Shaping a minibinder against bAvd

The starting design is a 73-residue helical minibinder that lays its first and fourth helices against an archaeal target, the diversity-generating retroelement protein bAvd. All structures and binding outcomes here come from computation, not measurement.

Target sequence: MQDLKLFQKSYDFYEEVYPTLKNFPQSERFVMVQKIQDSFLEFISHIISARKASNTLHHLRKADRELEKTKIFFRLSRDLGFISSGQHENISEDLVELGKMLGGWIENEK

Starting binder sequence: SLDRLERVYREVAPLFGLSDEVREAFSEPDPAEKVRAVRAVFDRYAASSSDEEDAEIFLLLGRLYEHAVRSLQ

Predicted starting complex, target first:
């Protein structure tokens, strides 16, 4: 249940942010959008693996690292002018909420 | 990159017993048909799954692939 809610929220985040990623400057899509997508997809892969495989805590800690990388790339995107400060605030709130849900799951697995 | 996106899906597919289906979908050479093939795998398994949580994950995985591909175009 907790794992499904985290996955659902993670998908909802990507669906909401997808139009914003499409609006990055064409010259930057290959680098910044790819970095954001790669880190967030790795985060999703690890939370799925935590649900379905053994060694749950290992996967959750890797997911946490990838989520932090995603936060960094969105902050850099704001600093470089690819998203507004308002867009970044909304994205950051969503990513913090995912981090809280992930943190709760990690605590339950200790 | 599309290579990393496909790697994520190849890593996840065995967890659900879908390795062959996902590999077959990725063999489609036309990008639009590939997206359709990947979506079809996950939509089909969502429709037939008796586990409601897995069915939801299947639907979302299919949709996520499409969104991720579109983000790179």
């Amino acid at each position: 249940m907790q794992d499904l809610k985290l996955f659902q929220k993670s998908y909802d985040f990507y669906e909401e942010v997808y139009p914003t990623l499409k609006n990055f400057p064409q010259s930057e899509r290959f680098v910044m959008v790819q970095k954001i997508q790669d880190s967030f997809l790795e985060f999703i892969s690890h939370i799925i693996s935590a649900r379905k495989a053994s060694n749950t805590l290992h996967h959750l800690r890797k997911a946490d690292r990838e989520l932090e990388k995603t936060k960094i790339f969105f902050r850099l995107s704001r600093d470089l002018g690819f998203i507004s400060s308002g867009q970044h605030e909304n994205i950051s709130e969503d990513l913090v909420e995912l981090g809280k849900m992930l943190g709760g799951w990690i605590e339950n697995e200790k | 990159s599309l290579d990393r996106l496909e790697r994520v899906y190849r890593e996840v597919a065995p967890l659900f017993g879908l390795s062959d289906e996902v590999r077959e979908a990725f063999s489609e050479p036309d990008p639009a048909e590939k997206v359709r093939a990947v979506r079809a795998v996950f939509d089909r398994y969502a429709a037939s799954s008796s586990d409601e949580e897995d069915a939801e994950i299947f639907l979302l995985l299919g949709r996520l692939y499409e969104h991720a591909v579109r983000s790179l175009q």

Binder helix 1 runs along the target from D38 to K52. Helix 4 begins with acidic residues beside target R51 and K52, crosses a hydrophobic surface that includes target F7, L41, I44 and I48, and ends near target Y18. Each variant is made from the best design so far, the parent sequence, and compared with it. Substitution positions always refer to the binder.

We begin with L to K at position 60, in helix 4, where leucine rests against target F7, Q8 and Y11. The predicted outcome is a large gain of affinity, and the variant becomes the parent sequence. Lysine keeps the contacts with target F7 and Y11 but leaves Q8, which now hydrogen-bonds to binder E56. Its hydrocarbon stem may cover the rings while its charged tip suits the polar surroundings, though these contacts hardly explain so large an effect.

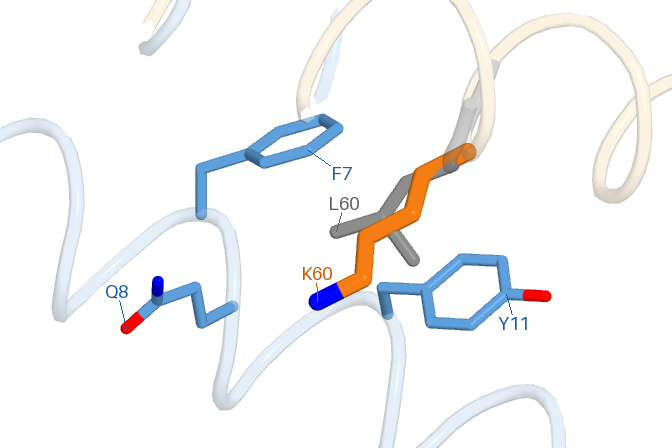
L to K at position 60 beside target F7, Q8 and Y11, with the old side chain gray, the new one orange and target residues blue. These views use one predicted model apiece and draw its polar contacts as dashes; only those that persist from model to model count as bonds in the text.

Next is S to L at position 71, near the end of helix 4. In the parent sequence, serine touches target Y18 and hydrogen-bonds to Q37. The variant is predicted to be a better binder, and it is carried forward. Leucine nestles among target Y18, L21, K22 and V33, with a backbone hydrogen bond to Y18. It probably fills a largely hydrophobic patch beyond serine's reach.

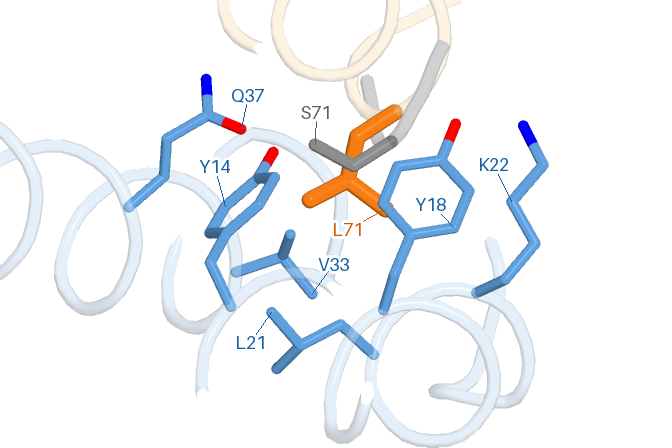
S to L at position 71, with target Y18, L21, K22, V33 and Q37.

E to D at position 53 shortens an acid early in helix 4 that touches target L4 and forms a salt bridge with R51. The prediction shows no gain and no loss, so the parent sequence stays. Aspartate reaches both partners, which may be why length matters little.

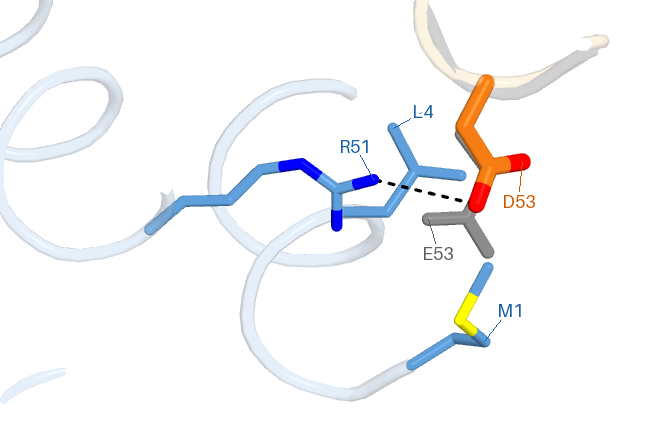
E to D at position 53, with target M1, L4 and R51.

Now V to I at position 8 comes together with H to R at position 67. The valine, in helix 1, touches target E42; the histidine, in helix 4, hydrogen-bonds to target E15 and leans on Y18. What the pair does to modelled binding is strengthen it, and both substitutions enter the parent sequence. Isoleucine adds contact with target L41, arginine forms a salt bridge with target E15 while retaining Y18, and binder R4 gains a salt bridge to target E42. Fuller packing or better charge pairing could be responsible, and this variant cannot separate them.

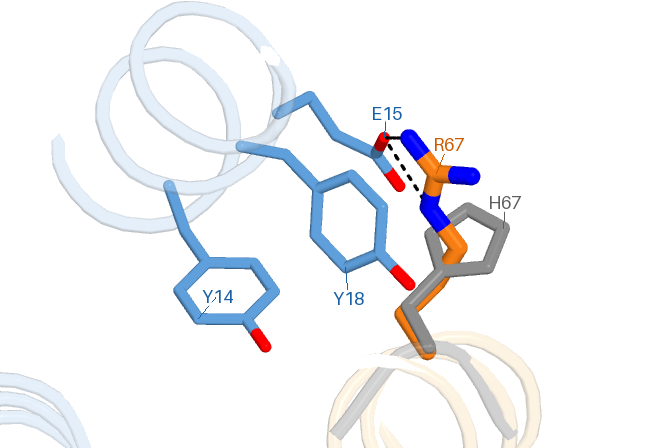
H to R at position 67, with target Y14, E15 and Y18.

D to N at position 54 neutralizes a helix 4 residue that forms salt bridges with target R51 and K52. Binding is expected to be maintained, and the parent sequence is retained. Asparagine only grazes the two residues, so those bridges seem to contribute little on balance.

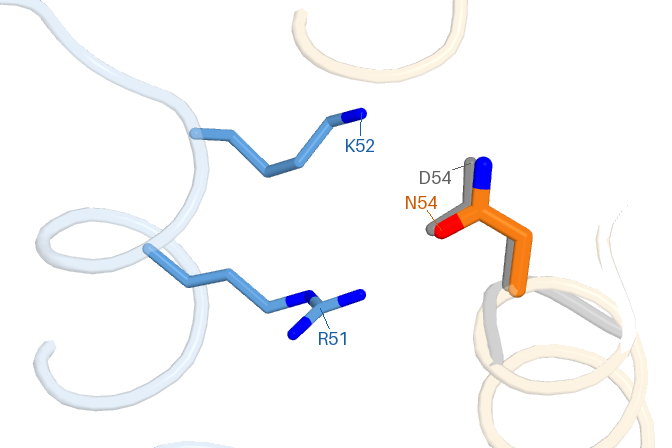
D to N at position 54, with target R51 and K52.

E to D at position 53 returns in the newer parent sequence, where glutamate still meets target L4 and R51. I read the prediction as a non-event for binding, and glutamate stays. This time aspartate keeps target L4 but loses the bridge to R51, suggesting that this bridge is also dispensable.

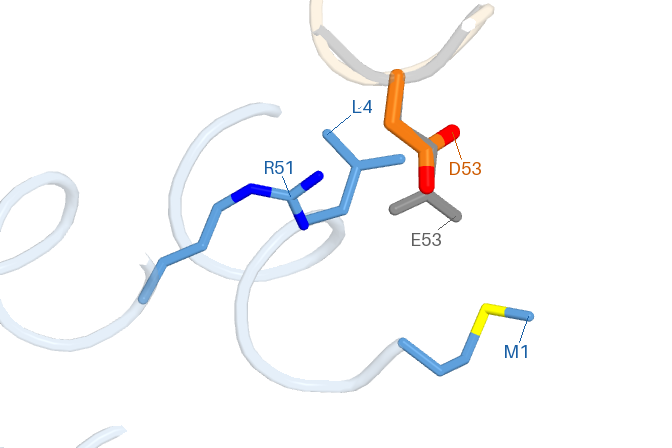
E to D at position 53, beside target M1, L4 and R51.

F to Y at position 16 adds a hydroxyl to a helix 1 ring lying against target I48 and K52. The predicted outcome is no change in affinity, so phenylalanine remains. Tyrosine has the same neighbors, and its hydroxyl apparently finds no useful partner.

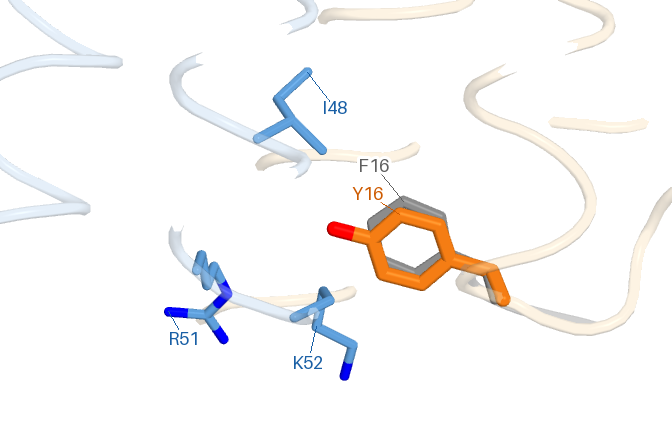
F to Y at position 16, with target I48, R51 and K52.

Another variant combines E to D at position 53 with L to I at position 64. The glutamate contacts target L4 and R51, while the leucine, midway along helix 4, sits against target Y14, L41 and I44. The variant is modelled to bind about as well as the parent sequence and is not adopted. Aspartate keeps both partners, and isoleucine trades target I44 for Y11. A similarly sized hydrophobic side chain seems to serve equally well.

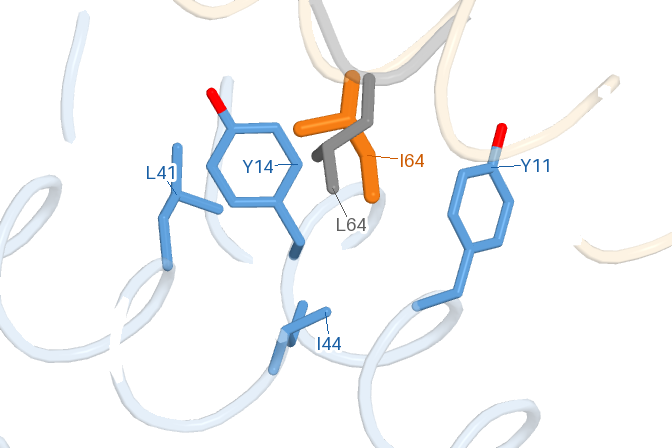
L to I at position 64, with target Y11, Y14, L41 and I44.

E to L at position 56 replaces the helix 4 glutamate that hydrogen-bonds to target Q8. Computed binding shows neither gain nor loss, and the parent sequence stands. Leucine lies against target L4 and Q8, so the new packing may offset the lost hydrogen bond, or that bond may matter little.

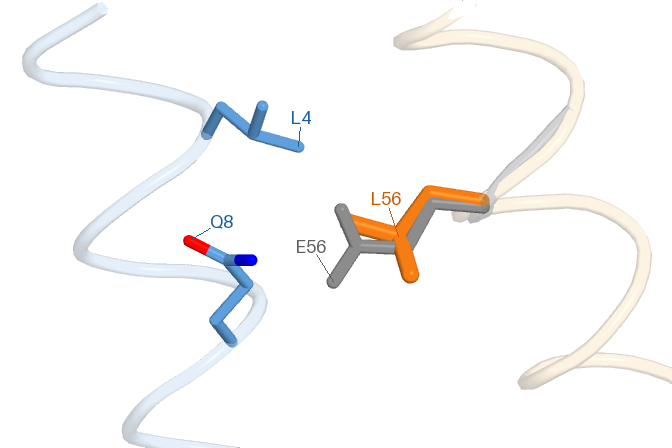
E to L at position 56, with target L4 and Q8.

L to E at position 64 changes the leucine beside target Y14, L41 and I44. Its predicted effect is to weaken binding greatly, and it is discarded. The binder can no longer be placed reliably, so there are no new contacts to read. The likely cause is the cost of burying a charge against a hydrophobic surface.

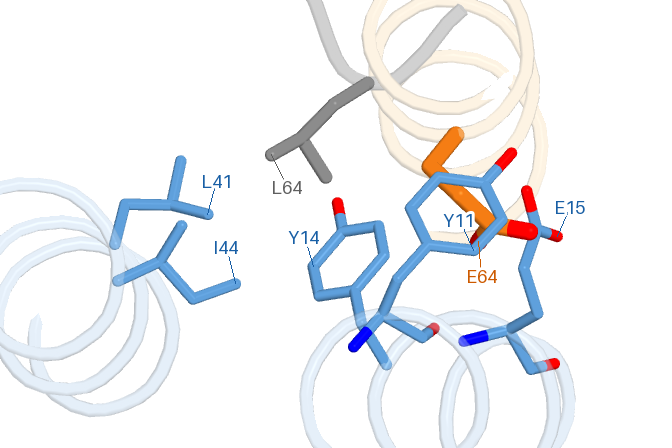
L to E at position 64, overlaid on the parent sequence's pose, with target Y11, Y14, L41 and I44.

L to W at position 15 enlarges a helix 1 residue touching target I48, S49 and K52. With this substitution, predicted binding holds steady, and leucine stays. Tryptophan hydrogen-bonds to target S49 and touches K52 and A53 but gives up I48, apparently an even exchange.

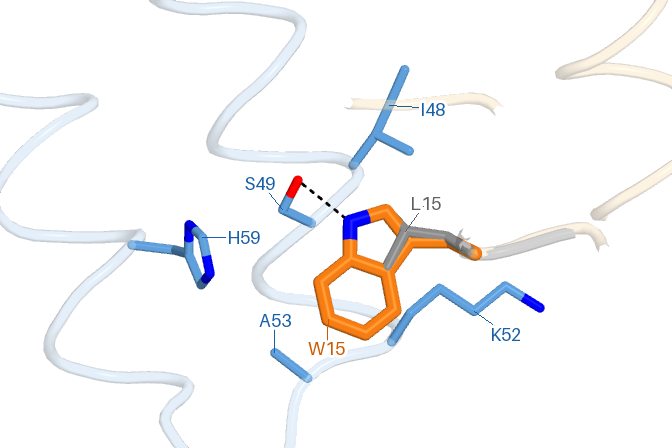
L to W at position 15, with target I48, S49, K52 and A53.

E to Q at position 56 removes the charge from the partner of target Q8. As I see it, this makes no real difference to modelled binding, and it is not carried forward. Glutamine preserves the hydrogen bond. Together with the leucine variant, this suggests that charge is unnecessary here.

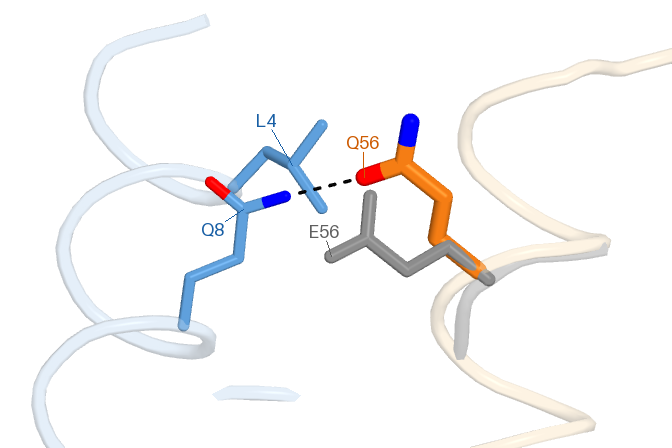
E to Q at position 56, with target L4 and Q8.

Consider L to P at position 64 with L to H at position 72, both in helix 4. The first leucine contacts target Y14, L41 and I44, and the second target Q34. The predicted outcome is a large loss of affinity, and neither substitution is kept. No trustworthy arrangement of the complex emerges. Proline lacks the backbone NH that a helix uses for hydrogen bonding and is the likelier culprit, but histidine may contribute.

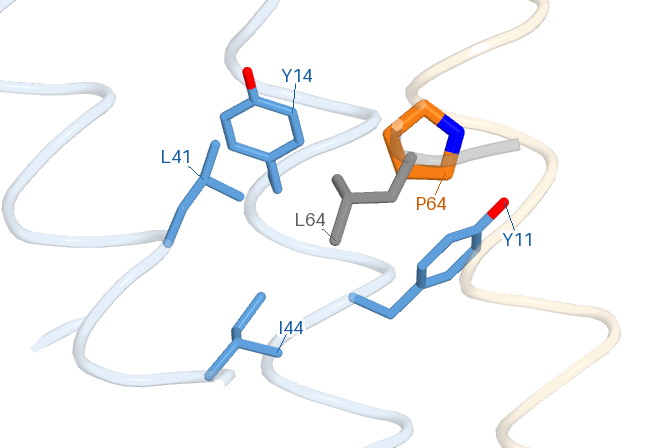
L to P at position 64, with target Y11, Y14, L41 and I44.

L to H at position 5 is paired with R to A at position 67. The helix 1 leucine only brushes target L41, while the arginine engages target E15 and Y18. This variant is predicted to be a far worse binder and is dropped. Histidine rests on target L41, and alanine still touches target Y18, but the salt bridge to E15 and the backbone hydrogen bond to Y18 disappear. Losing arginine plausibly explains the result, although a polar histidine could also disturb the binder's own packing.

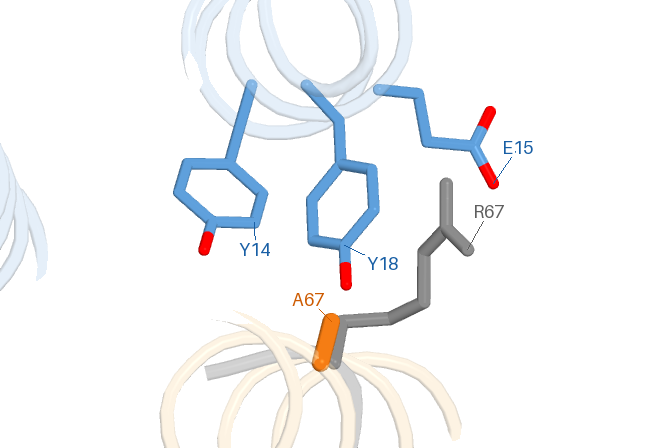
R to A at position 67, with target Y14, E15 and Y18.

L to I at position 15 reshapes the side chain against target I48, S49 and K52. Nothing is gained or lost in predicted binding, so the parent sequence remains. Isoleucine retains only target S49 and K52, suggesting that this position need not reach I48.

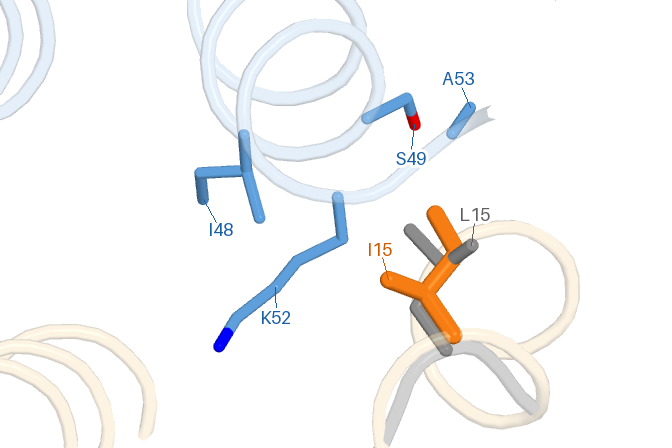
L to I at position 15, with target I48, S49, K52 and A53.

L to D at position 15 puts an acid in place of that same leucine beside target I48, S49 and K52. It leaves computed binding about as it is and is not adopted. Aspartate hydrogen-bonds to target S49 and touches K52, while binder V12 picks up target I48. Unlike position 64, this site is probably exposed enough to accept a charge.

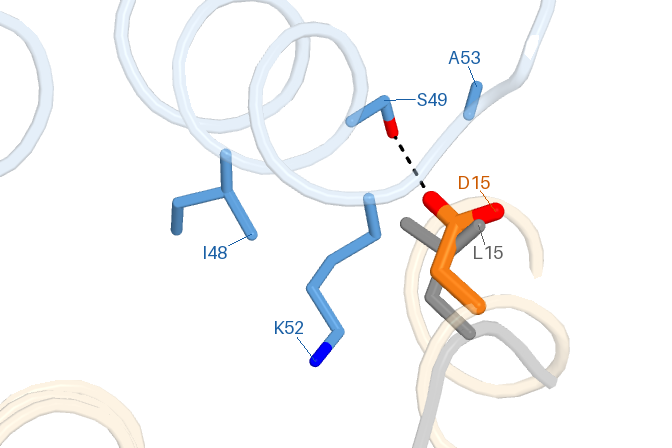
L to D at position 15, with target I48, S49, K52 and A53.

I to Y at position 57 alters a helix 4 residue contacting target L4, F7 and R51. Binding is expected to be maintained, and isoleucine stays. Tyrosine touches target L4, F7 and I48, while binder D54 loses its bridge to target R51. The site seems able to accommodate a ring without benefiting from it.

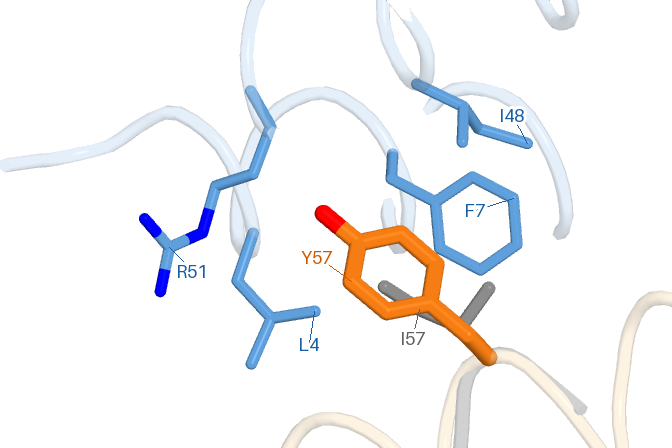
I to Y at position 57, with target L4, F7, I48 and R51.

The best design overall carries V to I at position 8, L to K at position 60, H to R at position 67 and S to L at position 71. It is predicted to bind far better than the starting design, with a confidently modelled interface.

Final binder sequence: SLDRLERIYREVAPLFGLSDEVREAFSEPDPAEKVRAVRAVFDRYAASSSDEEDAEIFLKLGRLYERAVRLLQ

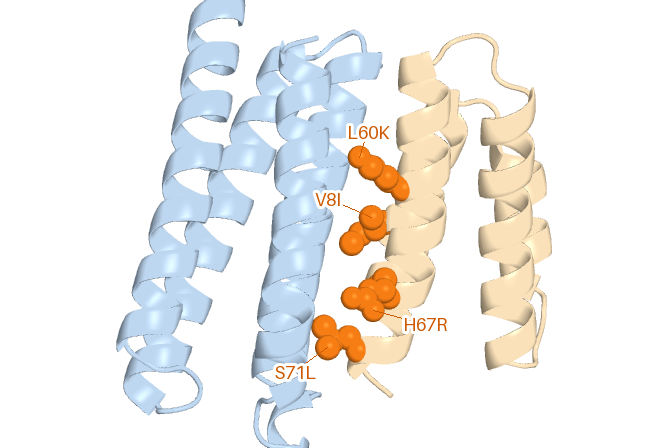
The final complex, with the target pale blue, the binder pale orange and the side chains that differ from the start as orange spheres.

The predictions favor an interface carried by the middle and end of binder helix 4. They prefer lysine over leucine at position 60, across target F7 and Y11, and leucine over serine at position 71, reaching target Y18, L21 and V33. Position 64 calls for a hydrophobic side chain, leucine or isoleucine, against target Y14 and L41. Arginine at position 67, facing target E15, and isoleucine at position 8, on target L41, are favored as a pair. Binder positions 15, 16, 53, 54, 56 and 57 tolerate the substitutions tried without predicted benefit. The predictions argue against an acid at position 64, against proline there combined with histidine at 72, and against alanine at 67 combined with histidine at 5.